# Lecture Notes: A Minibinder Against a Helix-Turn-Helix Domain Protein

The target is a helix-turn-helix domain protein from Bacteroidota, and the sequence shown may be only one domain of it.

Target sequence: MLFNLIGKSMAKREKVNLNRLRIVLAEKNKTNRWLAEQLGVTEGTVSKWATNTHQPTLETLYQISVLFKIDIHDLIESTLPKK

Starting minibinder, the first parent: SRELEIEYYRLMVEVYIRSTERQIEREEDEEIRAALRQLVGILRRALRRLAEDERVSEAVREVVRAFIRLNRDGDDESRERVIEALKRLVEALQ

Folding the sequences together gives this model.
């Protein structure tokens, strides 16, 4: 009963952008290519992260936060109520 | 470290709680709305035990991975993975 109803709700669930990488890259005026070079990954990999079709690992998020000198929380969707 | 990993999963669960709360606000079907409120309750209980209960921690990781896959694929298989992960989380919370 409960899980069947939750399952029905999942079919209509909005996509959630879990990471803010695209936003952070824009704020820092850096390209996907630049970041790929810094991390030793392909530009396609960074593109998949930025579009939220794939997620970077925790270690990668940490590396990006150090690279940009920002809090790792800046790379994750805010959990606070919008105002 | 283990502390950083716990914080990461706490933040991920909080994102999904927020997302579920937004879905509740839009849902017209009262039965589905009530089920989504129970889902929020399950996730909040998991947050309270995440740092101290390894079985809960493992189940939460599976739930987060399942939600990420649902977000990516949006197909029947990814939806079933979420349900399976949630069932295991409920078992771990008992």
């Amino acid at each position: 009963m409960l899980f069947n109803l939750i399952g029905k709700s999942m079919a209509k669930r909005e996509k959630v952008n879990l990471n803010r990488l695209r936003i952070v890259l824009a704020e820092k005026n850096k390209t996907n290519r630049w970041l790929a070079e810094q991390l030793g990954v392909t530009e396609g990999t960074v593109s998949k992260w930025a579009t939220n079709t794939h997620q970077p690992t925790l270690e990668t998020l940490y590396q990006i936060s150090v690279l940009f000198k920002i809090d790792i929380h800046d790379l994750i969707e805010s959990t606070l109520p919008k105002k | 470290s283990r502390e950083l990993e716990i914080e990461y999963y706490r933040l991920m669960v909080e994102v999904y709680i927020r997302s579920t709360e937004r879905q509740i606000e839009r849902e017209e079907d009262e039965e589905i709305r009530a089920a989504l409120r129970q889902l929020v309750g399950i996730l909040r209980r998991a947050l309270r035990r995440l740092a101290e209960d390894e079985r809960v921690s493992e189940a939460v990781r599976e739930v987060v991975r399942a939600f990420i896959r649902l977000n990516r694929d949006g197909d029947d298989e990814s939806r079933e993975r979420v349900i399976e992960a949630l069932k295991r989380l409920v078992e771990a919370l008992q």

Every structure described here, and every verdict on whether a replacement helps or hurts binding, comes from computation and not from a laboratory measurement.

## Step 1: R72H

Position 72 is in helix 3 of the binder. In the parent, R72 makes only light contact with T53 and H54, two loop residues of the target. The replacement puts histidine, a smaller aromatic side chain, in place of the long, charged arginine.

The change is predicted to be neutral, so the parent keeps R72. In the model, H72 sits more firmly against T53 and H54 than arginine does, yet this brings no predicted gain. Perhaps this edge of the interface contributes little either way.

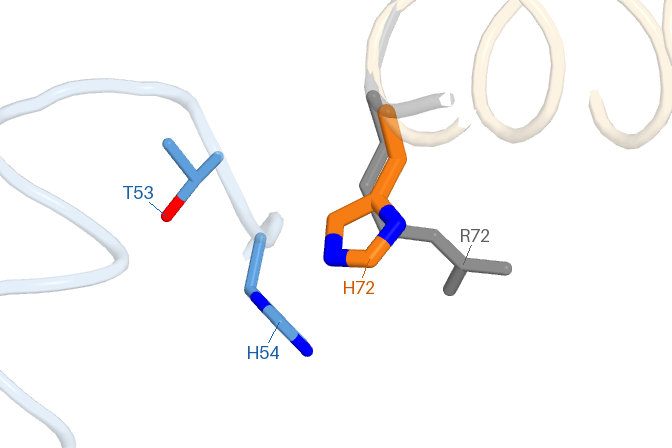
Close-up of R72H with target residues T53 and H54; the old side chain is gray, the new one orange and the target's residues blue. These views use one predicted model apiece and draw its polar contacts as dashes; the text follows the consensus of the predictions, so the two can differ.

## Step 2: E7D

E7 lies in helix 1 of the binder and hydrogen-bonds to the target's H73. Aspartate carries the same negative charge on a side chain one carbon shorter.

E7D is predicted to be advantageous, by a plain margin, and D7 enters the parent. The contacts do not explain this: the hydrogen bond to H73 is gone, and D7 has no lasting contact with the target in its place. The sensible course is to note the result and leave the cause open.

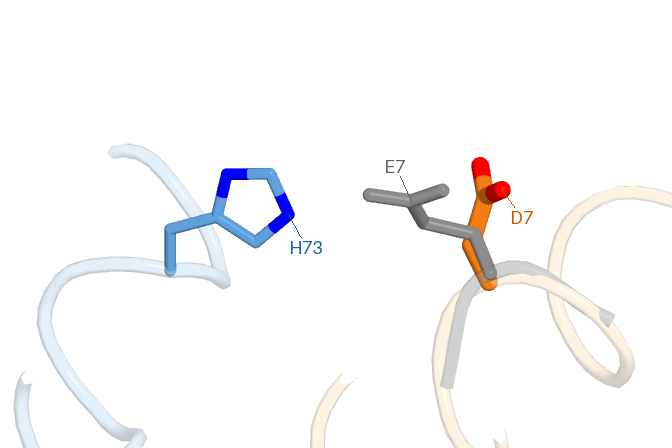
Close-up of E7D with target residue H73.

## Step 3: Y8G

Next to position 7 in helix 1, the binder's Y8 rests its aromatic ring against L58 and L61 of the target. Glycine has no side chain beyond a hydrogen atom.

This replacement is expected to reduce affinity greatly, and the parent keeps Y8. The model no longer settles on a reliable placement of the binder, so no new contacts can be read. A likely reason is the loss of the ring, which leaves the two target leucines without their nonpolar partner.

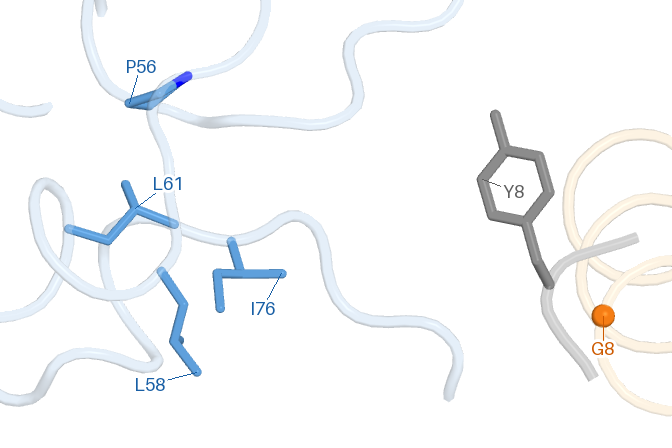
Close-up of Y8G with target residues P56, L58, L61 and I76.

## Step 4: L36G/N71Y/K87W

Three binder positions change together. L36, in helix 2, touches the target's S9. N71, in helix 3, lies against K15 and V16 and hydrogen-bonds through its side chain to the backbone of V16. K87, in helix 4, lies along F3. The replacements remove one side chain and install two large aromatic ones.

The combination is predicted to be severely damaging, and the parent is unchanged. No dependable complex is modelled, so the fate of each contact is unknown. All three positions touch the target in the parent, and this step cannot say which replacement does the harm.

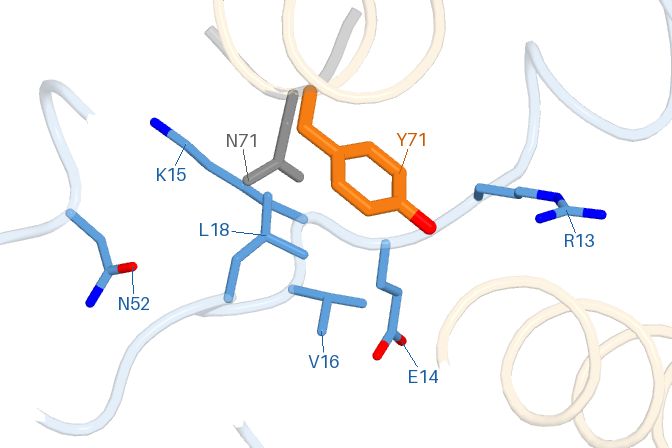
Close-up of N71Y with target residues R13, E14, K15, V16, L18 and N52.

## Step 5: L39R

L39 is in helix 2 of the binder, where it meets the target's I6, one nonpolar side chain against another. Arginine is longer and positively charged.

L39R is predicted to destabilize the complex strongly, and L39 stays in the parent. The computed binding arrangement is no longer trustworthy, so R39 cannot be assigned any contacts. The probable reason is polarity: a charged group is a poor match for isoleucine.

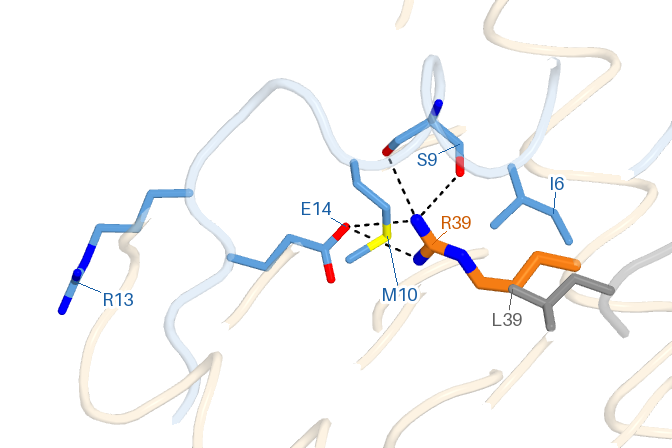
Close-up of L39R with target residues I6, S9, M10, R13 and E14.

## Step 6: N71I

Here position 71 of the binder changes alone. The parent's N71 touches K15 and V16 of the target, and its side chain hydrogen-bonds to the backbone of V16. Isoleucine is similar in size but wholly nonpolar.

The replacement is predicted to be highly deleterious, and N71 remains. Again the model offers no reliable pose to inspect. Isoleucine's side chain cannot form a hydrogen bond, so losing the one to V16 is a reasonable explanation.

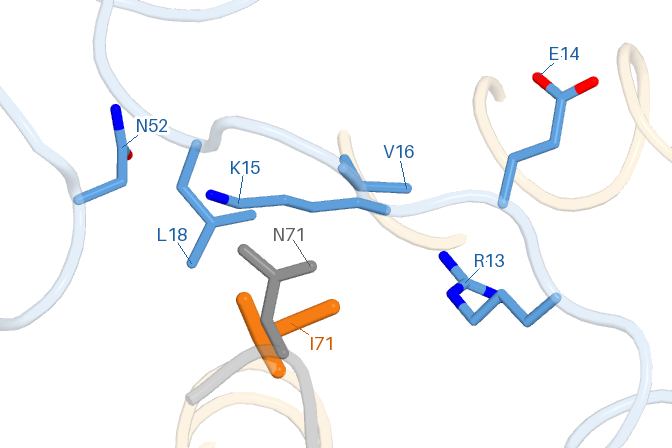
Close-up of N71I with target residues R13, E14, K15, V16, L18 and N52.

## Step 7: M12D

M12, in helix 1 of the binder, nestles against L18 and I76 of the target. Aspartate is shorter and negatively charged.

M12D is expected to reduce affinity by a large amount, so the parent retains methionine. The predicted complex loses its definition, and no contacts for D12 can be trusted. Putting a charge beside leucine and isoleucine probably accounts for the loss.

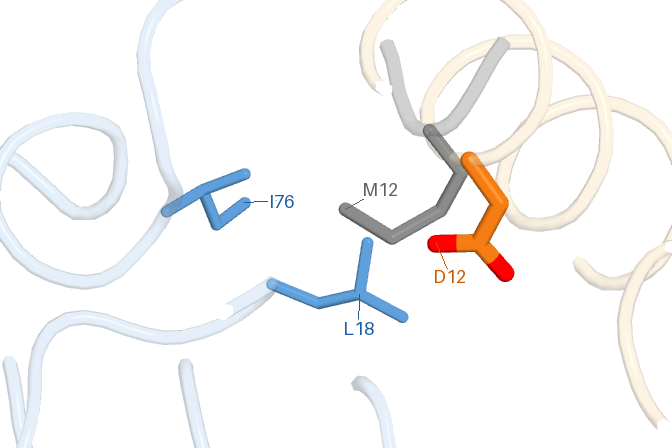
Close-up of M12D with target residues L18 and I76.

## Step 8: L70Y

L70, in helix 3 of the binder, lies against the target's M10. Tyrosine keeps a largely nonpolar surface while adding an aromatic ring and a hydroxyl group.

L70Y is predicted to stabilize the complex, a plain improvement, and Y70 joins the parent. The new side chain still touches M10 and now also hydrogen-bonds to its backbone, which may well be the source of the gain. There are small shifts nearby: Y16 of the binder gives up its backbone hydrogen bond to the target's R13 but touches that residue instead, while the binder's F67 and N71 both reach L18.

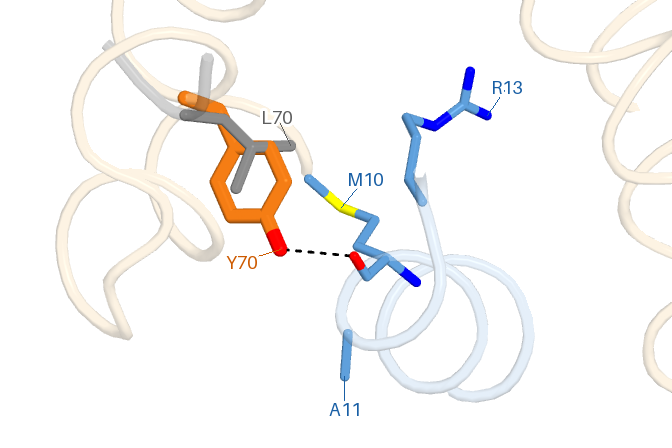
Close-up of L70Y with target residues M10, A11 and R13.

## Step 9: R18T/L36K/L86S

Another set of three. In the parent, the binder's R18 (helix 1) touches the target's T79, L36 (helix 2) touches S9, and L86 (helix 4) lies against F3. The replacements shorten the first side chain and make the other two polar.

Together they are predicted to be strongly damaging, and none is carried forward. The model gives no pose firm enough to show what replaces the old contacts. Losing two leucines' worth of nonpolar surface may contribute, but the three effects cannot be separated.

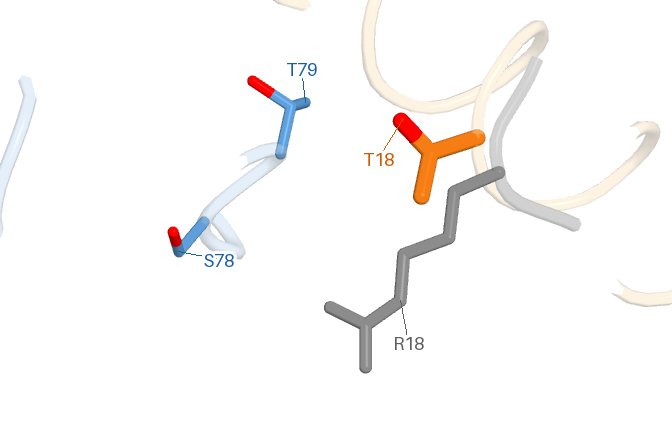
Close-up of R18T with target residues S78 and T79.

## Step 10: R79I

R79 belongs to helix 4 of the binder and runs along G7 and M10 of the target. Isoleucine is shorter, branched and uncharged.

R79I is expected to enhance affinity, again by a plain margin, and the parent now carries I79. The new side chain keeps its contact with M10 and drops the one with G7. A nonpolar residue suits methionine better than a charged one does, which is the likely reason. At the other end of the interface, the binder's L11 now reaches S78 and L80, and E14 also touches L80.

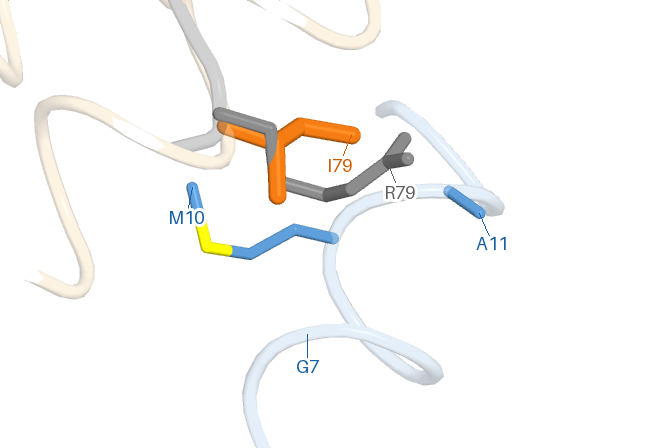
Close-up of R79I with target residues G7, M10 and A11.

## Step 11: E27A/L36R/L39Y

E27, in a loop of the binder, forms a salt bridge with the target's K12. In helix 2, L36 touches S9 and L39 touches I6. Alanine removes the charge at 27, arginine brings one to 36, and tyrosine places a ring at 39.

The set is predicted to be deleterious, a plain loss but not a collapse, and the parent stands. This time the complex can be read: A27 has no lasting contact with the target, R36 hydrogen-bonds to S9, and Y39 still meets I6. The lost salt bridge is one plausible cause, though the step does not isolate it.

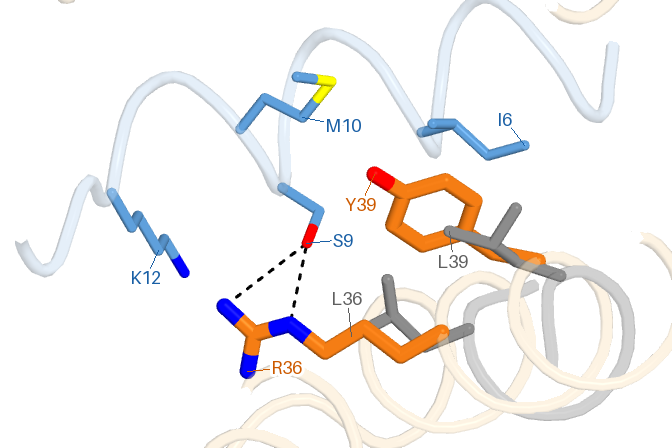
Close-up of L36R and L39Y with target residues I6, S9, M10 and K12.

## Step 12: E5R/L11F/K87Q

Two of these binder positions are in helix 1: E5, which touches L58 of the target, and L11, which lies against H73, I76, S78 and L80. The third, K87 in helix 4, touches F3. The replacements reverse a charge, enlarge a nonpolar side chain and remove a charge.

This combination is predicted to be very damaging, and the parent keeps all three original residues. No trustworthy pose emerges, so there are no new contacts to report. Nothing here shows which replacement matters most.

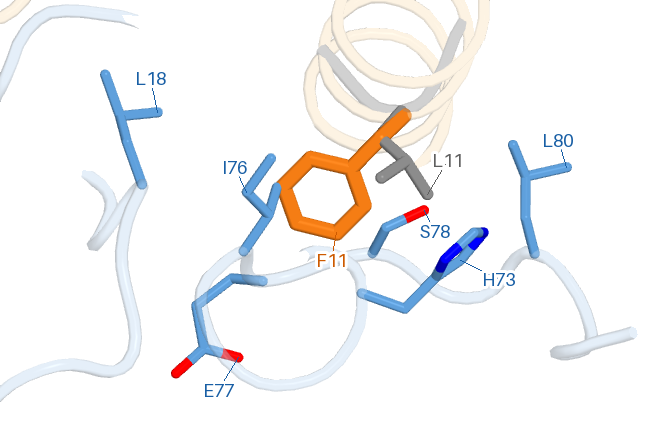
Close-up of L11F, with the variant laid onto the earlier design's pose, and target residues L18, H73, I76, E77, S78 and L80.

## Step 13: V15I

V15, in helix 1 of the binder, touches E77 and S78 of the target. Isoleucine has the same branched, nonpolar character with one more carbon.

V15I is predicted to be beneficial, a plain gain, and I15 enters the parent. The new side chain touches L18 and E77, and its added nonpolar reach toward L18 is a fair explanation. The gain comes despite losses elsewhere: L11 no longer touches S78 or L80, and E14 lets go of L80.

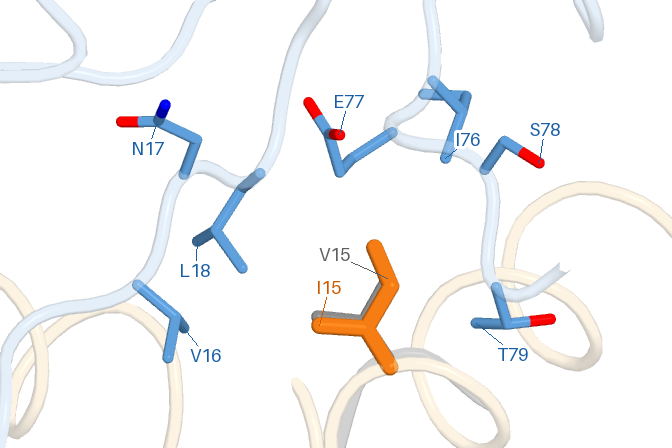
Close-up of V15I with target residues V16, N17, L18, I76, E77, S78 and T79.

## Step 14: E54P

E54 is in helix 3 of the binder and has no lasting contact with the target. Proline is uncharged, and its ring restricts the backbone.

The replacement is predicted to be tolerated, with no meaningful change, and E54 stays in the parent. P54 does not touch the target either, which fits the neutral result. The one shift noted is remote, with the binder's E14 now meeting T79.

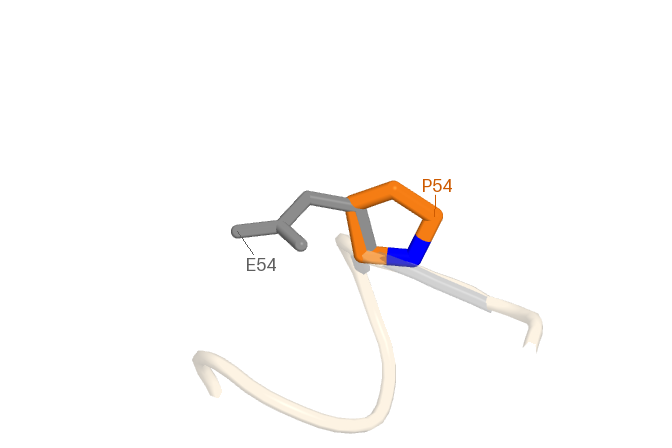
Close-up of E54P, with no target residue close enough to be drawn.

## Step 15: D7E/M12I/F67Y

D7, in helix 1 of the binder, has no lasting contact with the target, and this replacement restores the glutamate of the starting design. M12, in the same helix, touches L18. F67, in helix 3, lightly touches V16 and L18. Isoleucine at 12 exchanges one nonpolar side chain for another, and tyrosine at 67 adds a hydroxyl to the ring.

Together the three are predicted to be advantageous, a plain improvement, and all enter the parent. E7 now brushes I72 and H73, I12 lies against I76, and Y67 keeps the same light contacts as F67. The nonpolar match between I12 and I76 is an attractive explanation, but the credit belongs to the group.

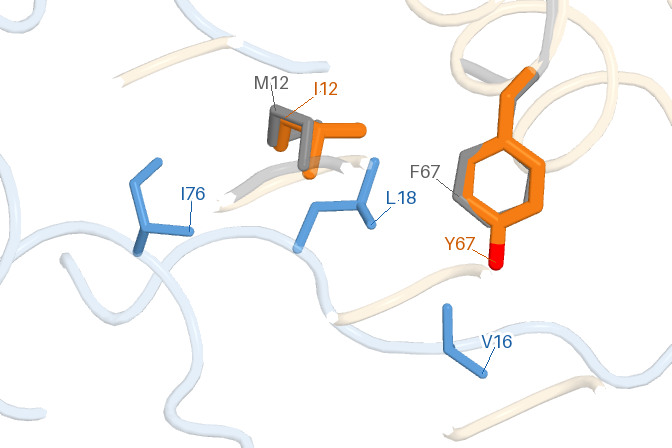
Close-up of M12I and F67Y with target residues V16, L18 and I76.

## Step 16: Y67F

This step reverses one member of the previous set. The binder's Y67 lightly touches V16 and L18 of the target, and phenylalanine differs from it only by lacking the hydroxyl.

The change is predicted to be neutral, and the parent keeps Y67. F67 makes the same light contacts, so the hydroxyl probably matters little here. Some contacts elsewhere disappear, including that of I12 with I76, without a matching predicted loss.

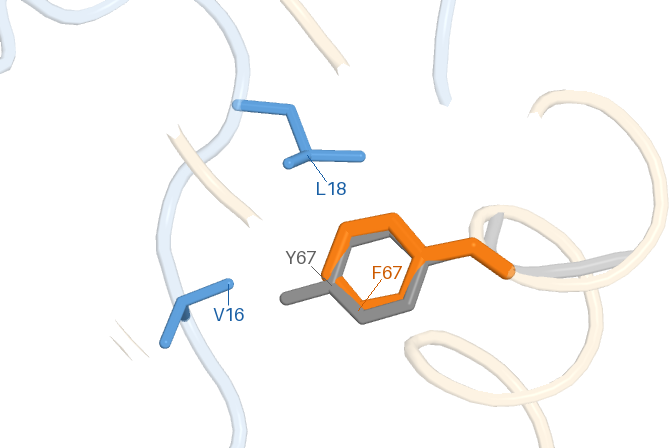
Close-up of Y67F with target residues V16 and L18.

## The final design

The parent left after the last step is the best design overall. It differs from the starting sequence by M12I, V15I, F67Y, L70Y and R79I, with position 7 back to glutamate. Taken together, these changes are expected to enhance affinity by a large margin over the start.

Final minibinder: SRELEIEYYRLIVEIYIRSTERQIEREEDEEIRAALRQLVGILRRALRRLAEDERVSEAVREVVRAYIRYNRDGDDESIERVIEALKRLVEALQ

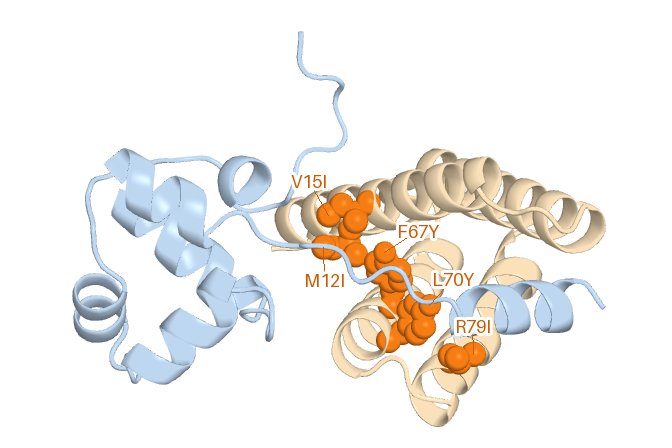
The whole final complex, with the target pale blue, the binder pale orange and the side chains that differ from the start shown as orange spheres.

## What this target wants from a binder

The predictions favor nonpolar side chains over the target's greasy patches. In helix 1 of the binder, Y8 covers L58, L61 and I76, and removing its side chain is predicted to be severely damaging. Position 12 favors a nonpolar residue near I76: aspartate fails there, while isoleucine appears in a successful set. Position 15 favors isoleucine over valine, beside L18. In helix 2, position 39 favors leucine against I6. Arginine is strongly disfavored there, and tyrosine has been tried only within a set that loses. In helix 4, position 79 favors isoleucine over arginine, against M10.

Two positions in helix 3 call for a hydrogen bond to the target's backbone. Y70 makes one to M10 while also covering that residue, and N71 makes one to V16. Isoleucine at 71 is predicted to be highly damaging, and tyrosine there fails as part of a set.

Other advice carries more doubt. The salt bridge from E27 to K12 looks worth keeping, as do L11, L36, L86 and K87, but these positions change only in combinations, so their separate weights are unknown. Position 7 remains unexplained, since aspartate helps in one parent and glutamate returns within a helpful set in another. Positions 54, 67 and 72 appear tolerant of the replacements tried.

Above all, the predictions advise against placing a charge beside I6, L18 or I76, and against stripping away the side chain that covers L58 and L61.